# Swapping side chains in a minibinder against a PadR-family regulator

The target is a PadR-family DNA-binding transcriptional regulator from Bacillota.

Target sequence: MSSTPMTEATFYILLSLIHPSHGYGMMQSIKELSKGRLLMGPGTLYGVLTRMNKEGLIGLVEEEGRKKTYHITALGIEALKEEYQRLKNQVDDGKILEDLT

Starting minibinder: SLKRGKKIFRKVEKIIKRAMKKYKLSKRLVKMIKNMRKIARKDFRAIKALYKSGKISAATFIELVKVALIQAKQMVEYVKKLAAEEAAAAN

Structure prediction before any mutation:
């Protein structure tokens, strides 16, 4: 579907939206899912959310004041599965590196 | 295959419609479930367009519509949970 690889930020944001979530909840979920490797700031988060909503990968379910709750769409899940498979293929292809001295 | 996908998506519509009738929803939650319905319809139109343009197979089309149904069920459960929390807070 996408002609370019998904960014790491986009990957983790979509993962965090398998269940409905808002900005603070997403940032906490991303920290947990990445085991602390990725700490998402609000500026980057909302930039990516805006793009993904426009592309139909997520939907805005509720807006209450400044709190925006999003949820992944079926198209978003498909994009996520495609990226997951792409990454698995690279890991498998890269196993030759384990044989180098 | 298009006919089968439309039949499955009608279940999405029914689940949302039944939730609106079955649960006593606050104005906030009615707005939320209406947004969910709007999102689901847009999602289905996009999935259908991908199938009609040949970008996805019939099997993938059916799978994506089934995912949309799962997402709708999860959203209804989320709204139901929030309704219970609102009722508890009012007591």
């Amino acid at each position: 579907m996408s002609s370019t690889p998904m960014t790491e930020a986009t990957f983790y944001i979509l993962l965090s939206l398998i269940h409905p979530s808002h900005g603070y909840g997403m940032m906490q979920s991303i920290k947990e899912l990445s085991k602390g490797r990725l700490l998402m700031g609000p500026g980057t988060l909302y930039g990516v959310l805006t793009r993904m909503n426009k592309e139909g990968l997520i939907g805005l379910v509720e807006e209450e004041g400044r709190k925006k709750t999003y949820h992944i769409t079926a198209l978003g899940i498909e994009a996520l599965k495609e990226e997951y498979q792409r990454l698995k293929n690279q890991v498998d292809d890269g196993k030759i590196l384990e044989d180098l001295t | 295959s298009l006919k089968r996908g439309k039949k499955i998506f009608r279940k999405v519509e029914k689940i949302i419609k039944r939730a609106m009738k079955k649960y006593k929803l606050s104005k906030r939650l009615v707005k939320m479930i209406k947004n969910m319905r709007k999102i689901a319809r847009k999602d289905f139109r996009a999935i259908k367009a991908l199938y009609k343009s040949g970008k996805i197979s019939a099997a993938t089309f059916i799978e994506l519509v089934k995912v949309a149904l799962i997402q709708a069920k999860q959203m209804v459960e989320y709204v139901k949970k929030l309704a219970a929390e609102e009722a508890a807070a009012a007591n």

All structures and binding changes described here are computational predictions, not measurements.

## Trial 1: Y78L

Q: Would the Y78L variant be predicted to bind less well than the template, meaning the best design so far?

A: Yes, far weaker binding is predicted. In the starting design, Y78 on binder helix 3 rests against P20 in a target loop. With leucine there, the binder cannot be placed reliably on the target, so its new contacts are unknown. Flat aromatic rings often stack well against proline, and a branched leucine may be a poor substitute. The starting design remains the template.

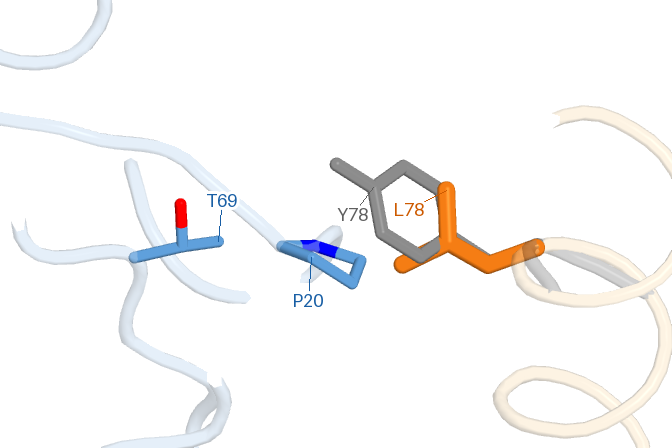
Y78L laid onto the earlier design's pose near target P20 and T69, with the old side chain gray, the new one orange and target residues blue. Each close-up shows one of several predicted models, with close polar atoms joined by dashes; the text counts only contacts that most of the models share.

## Trial 2: L64K

Q: How would you describe the impact of L64K on binding?

A: Negligible, most likely, according to the prediction. L64 on binder helix 3 lies against target E78, and lysine does the same without forming a salt bridge. Elsewhere, binder M36 gains contact with target V61, while binder D43, Q71 and M75 lose their packing against target T73, H71 and P20, respectively. Placing opposite charges side by side brings no evident benefit here, and L64 stays.

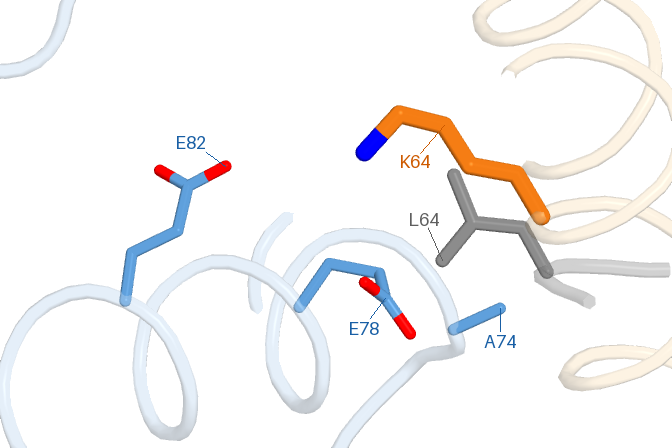
L64K with target A74, E78 and E82.

## Trial 3: I39W/D43F

Q: Good or bad for binding: I39W/D43F?

A: Very bad, by prediction. Both positions are on binder helix 2. I39 sits against target G59 and V61, while D43 meets target T73 and A74 and hydrogen-bonds to the backbone of A74 and L75. The variant yields no dependable bound structure. Two large rings may crowd this surface, and phenylalanine cannot make those hydrogen bonds, but neither swap can be blamed alone. Both are dropped.

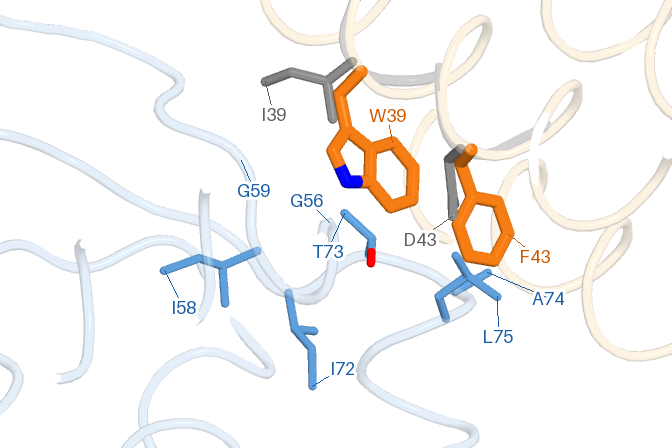
I39W/D43F laid onto the earlier design's pose near target G59, T73, A74 and L75.

## Trial 4: Q71L

Q: Would the Q71L variant be expected to bind less well than the template?

A: No; far better binding is expected. Q71 on binder helix 3 touches target H71 and I77, and hydrogen-bonds to that histidine and to the backbone of target I72. Leucine gives up those bonds and lies along target H71, I72, T73 and A74. The patch seems to prefer a snug nonpolar group, perhaps because glutamine's hydrogen bonds do not repay the cost of taking it out of water. Q71L enters the template.

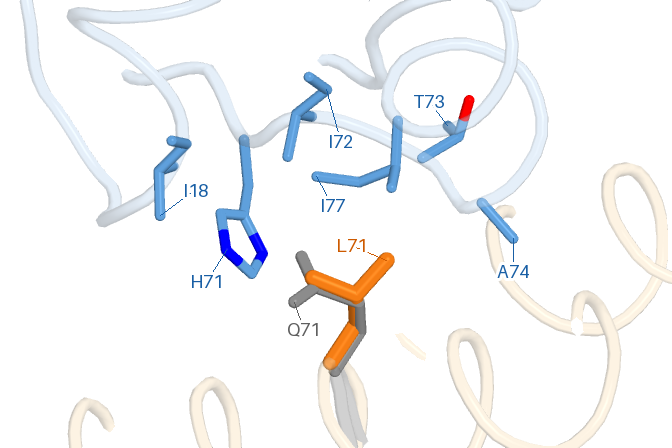
Q71L with target I18, H71, I72, T73, A74 and I77.

## Trial 5: Q74I

Q: How would you describe the impact of Q74I on binding?

A: Positive, the model predicts. Binder Q74, about a turn along helix 3 from L71, hydrogen-bonds to target H71. Isoleucine instead nestles against target H19 and H71, while binder M75 loses contact with target V61. Histidine rings offer flat faces as well as polar edges, and covering them plausibly outweighs the lost bond. Q74I is carried forward.

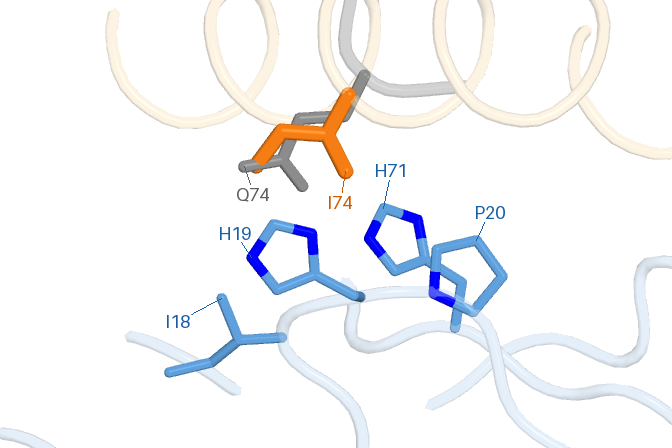
Q74I with target I18, H19, P20 and H71.

## Trial 6: I74Y

Q: Good or bad for binding: I74Y?

A: Neither good nor bad, as modelled. Binder I74 contacts target H19 and H71. Tyrosine keeps the H19 contact but trades target H71 for I18. This position appears to accept either a branched or an aromatic side chain that can cover the nearby target surface. With no clear gain, the template keeps I74.

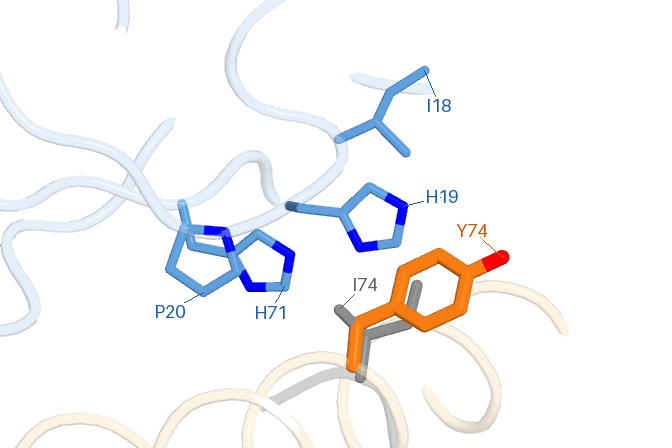
I74Y with target I18, H19, P20 and H71.

## Trial 7: I39Y/Y78H

Q: Would the I39Y/Y78H variant be predicted to bind less well than the template?

A: No, comparable binding is predicted. In the template, binder I39 spans G59, L60 and V61 of a target strand, whereas tyrosine reaches only G59 and L60. Binder H78 meets target P20 as Y78 does, which fits the idea that a ring suits this spot. Binder M75 gains target P20 and V61, and binder M36 loses V61. Gains and losses could be cancelling, and neither swap is kept.

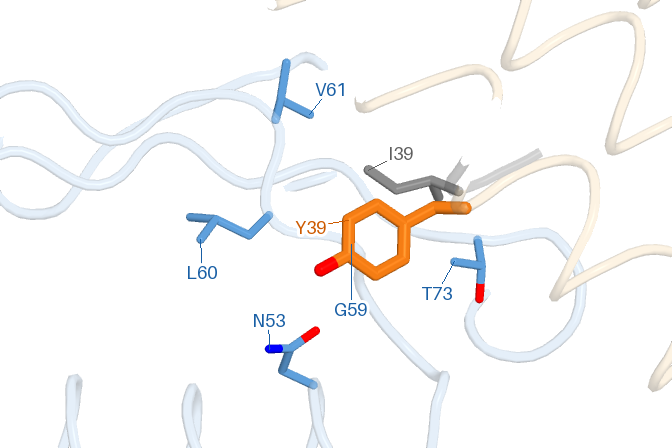
I39Y with target N53, G59, L60, V61 and T73.

## Trial 8: M36H/T60K

Q: How would you describe the impact of M36H/T60K on binding?

A: The expected impact is positive. M36 on binder helix 2 leans on target V61, whereas histidine only grazes target V61 and H71. On binder helix 3, T60 has no lasting target contact, but lysine reaches target E78 and forms a salt bridge. Binder M75 regains target V61, and binder E63 ends up near the similarly charged target E78.

The salt bridge is the most visible change, but the swaps arrive together, so the gain cannot be assigned to either. Both join the template.

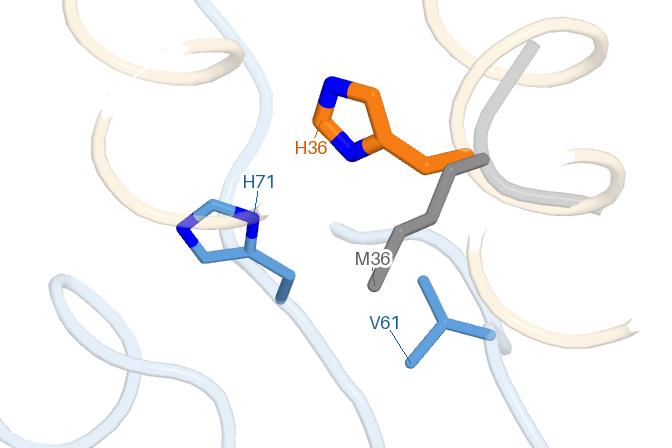
M36H with target V61 and H71.

## Trial 9: L71W

Q: Good or bad for binding: L71W?

A: Predicted to be very bad. In the template, binder L71 fits against target H71, I72, T73, A74 and I77. With tryptophan, no trustworthy arrangement of the complex emerges. A reasonable inference is that its double ring is too large for the space leucine occupies, however hydrophobic it may be. L71 stays.

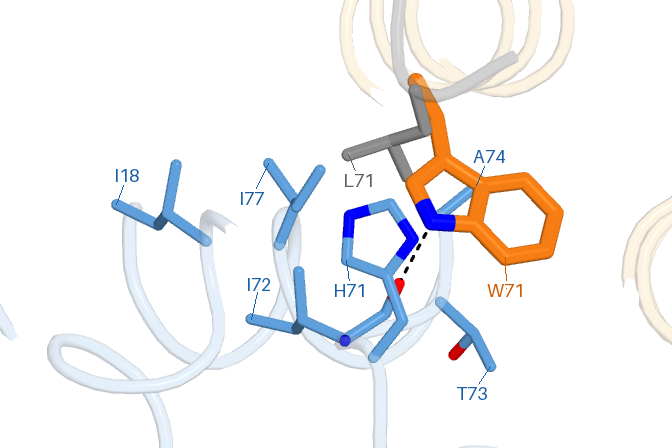
L71W with target I18, H71, I72, T73, A74 and I77.

## Trial 10: D43T

Q: Would the D43T variant be expected to bind less well than the template?

A: No, similar binding is expected. Binder D43 touches target T73 and A74 and hydrogen-bonds to the backbone of A74 and L75, at the start of a target helix. Aspartate is a natural partner for the exposed backbone NH groups at such a site. Threonine loses these interactions and rests against target L75 instead, so the bonds appear replaceable. The template retains D43.

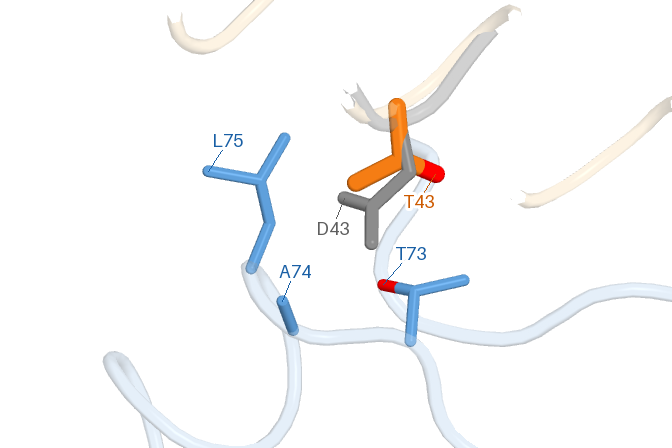
D43T with target T73, A74 and L75.

## Trial 11: L71F

Q: How would you describe the impact of L71F on binding?

A: Negative, most likely, going by the model. Like binder L71, phenylalanine contacts target H71, I72, T73 and I77, but it loses A74 and reaches I18. The penalty is milder than with tryptophan, suggesting that the fit deteriorates as the side chain grows beyond leucine. The swap is dropped.

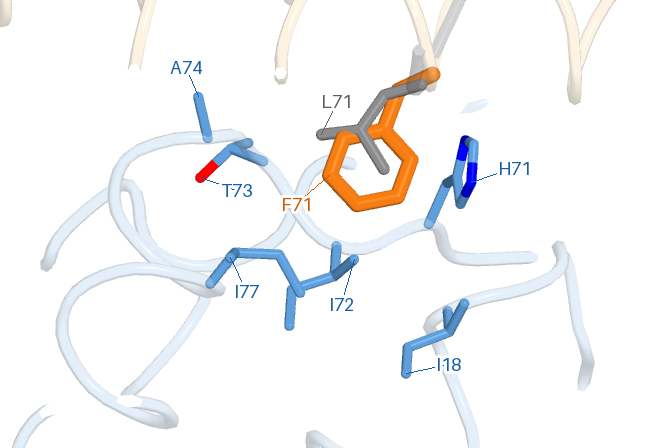
L71F with target I18, H71, I72, T73, A74 and I77.

## Trial 12: M32A/V67I

Q: Good or bad for binding: M32A/V67I?

A: Neither, in the prediction. M32 on binder helix 2 lies across target V61 and E62, which the much shorter alanine hardly reaches. On binder helix 3, I67 meets target A74 and I77 just as V67 does. Either the methionine contributes little or the larger isoleucine offsets its loss. The template is unchanged.

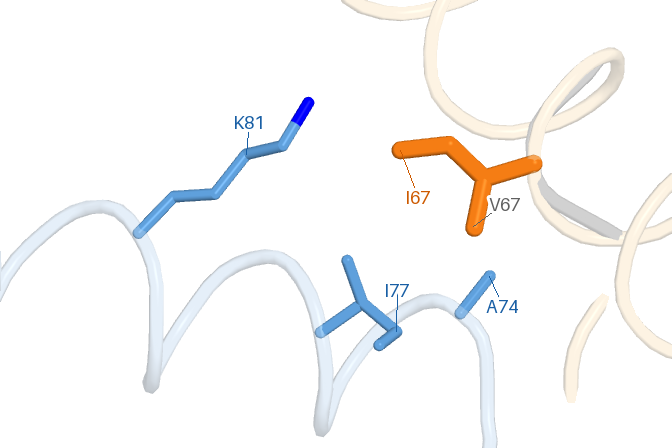
V67I with target A74, I77 and K81.

## Trial 13: R28H/K31R

Q: Would the R28H/K31R variant be predicted to bind less well than the template?

A: No, binding is expected to be comparable. R28 on binder helix 2 forms salt bridges with target E62 and E64, and histidine only brushes them. Meanwhile binder K31, which skims target V61, becomes an arginine that pairs with target E62. Moving the salt bridge a turn along the helix may preserve enough attraction to this acidic patch. Neither swap is carried forward.

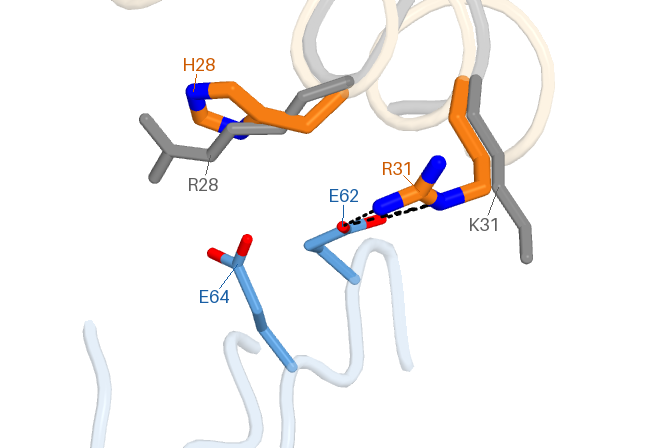
R28H/K31R with target E62 and E64.

## Trial 14: H36S/K60Q

Q: How would you describe the impact of H36S/K60Q on binding?

A: Negligible, as computed. Binder H36 has only faint contact with target V61 and H71, and serine keeps a faint contact with V61 alone. Glutamine at binder position 60 no longer holds on to target E78, so the salt bridge disappears, but so does the close approach of binder E63 to that glutamate.

The lost attraction and the relieved repulsion may balance. The gain from trial 8 thus survives without the salt bridge, and the contacts do not settle its cause. H36 and K60 remain.

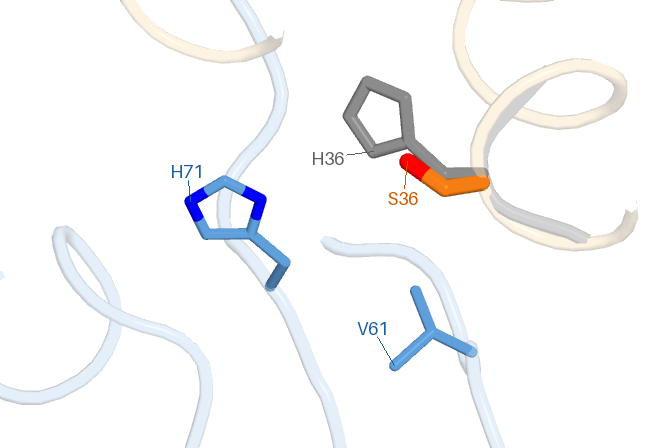
H36S with target V61 and H71.

## Trial 15: Y78F

Q: Good or bad for binding: Y78F?

A: Neither good nor bad is the prediction. Phenylalanine at binder position 78 sits against target P20 just as tyrosine does, so the hydroxyl seems dispensable. Together with the histidine and leucine variants, though these come from earlier templates, this points to the flat ring as the useful feature. Y78 stays.

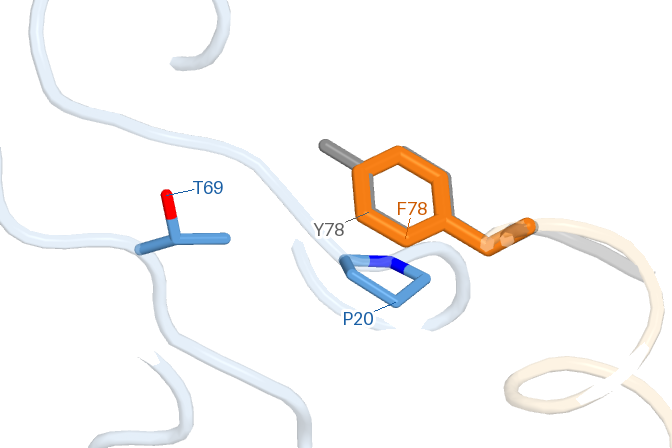
Y78F with target P20 and T69.

## Trial 16: K60N

Q: Would the K60N variant be expected to bind less well than the template?

A: No, much the same binding is predicted. Binder K60 forms a salt bridge with target E78, and asparagine replaces it with a hydrogen bond. Binder E63 again ceases to lie close to that glutamate. This single swap supports the view that position 60 does not need a positive charge. The template keeps K60.

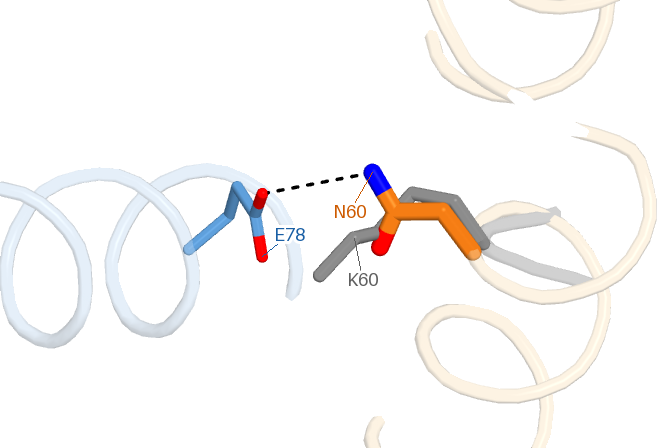
K60N with target E78.

## The best design and what the target wants

The best design of the series carries M36H/T60K/Q71L/Q74I. It is predicted to bind far better than the start, and its interface is modelled with confidence.

Final minibinder: SLKRGKKIFRKVEKIIKRAMKKYKLSKRLVKMIKNHRKIARKDFRAIKALYKSGKISAAKFIELVKVALILAKIMVEYVKKLAAEEAAAAN

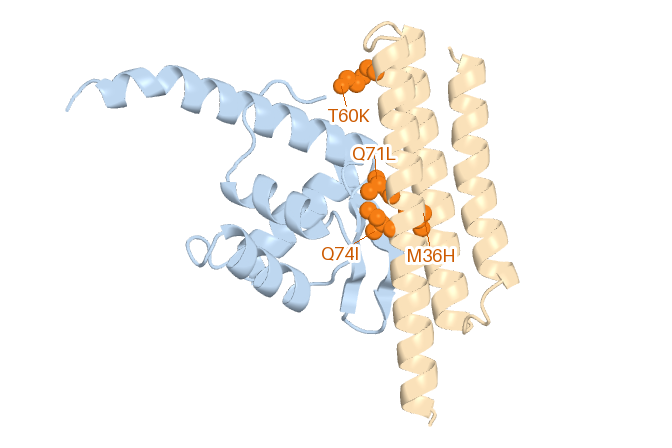
The whole final complex, with the target pale blue, the binder pale orange and the side chains that differ from the start as orange spheres.

The predictions favor a largely nonpolar face on binder helix 3. The clearest preference is leucine at position 71, against the target stretch from H71 to A74 and nearby I77. Binder position 74 does well with isoleucine or tyrosine beside target H19, and position 78 with an aromatic ring against target P20. Binder V67 and M75 fill out this face, although neither is varied alone.

Binder helix 2 adds I39 against the target strand from G59 to V61, a hydrogen bond from N35 to that strand's backbone, and a small polar residue, aspartate or threonine, at position 43. Around the edges, the predictions allow more freedom. Target E62 can pair with arginine at binder position 28 or 31, binder position 36 needs little contact, and position 60 accepts lysine or a neutral amide near target E78.

The predictions argue against glutamine or large aromatic rings at binder position 71, leucine at 78, and tryptophan at 39 combined with phenylalanine at 43. Overall, they favor well-sized nonpolar contacts at the center of the interface over any particular hydrogen bond or salt bridge.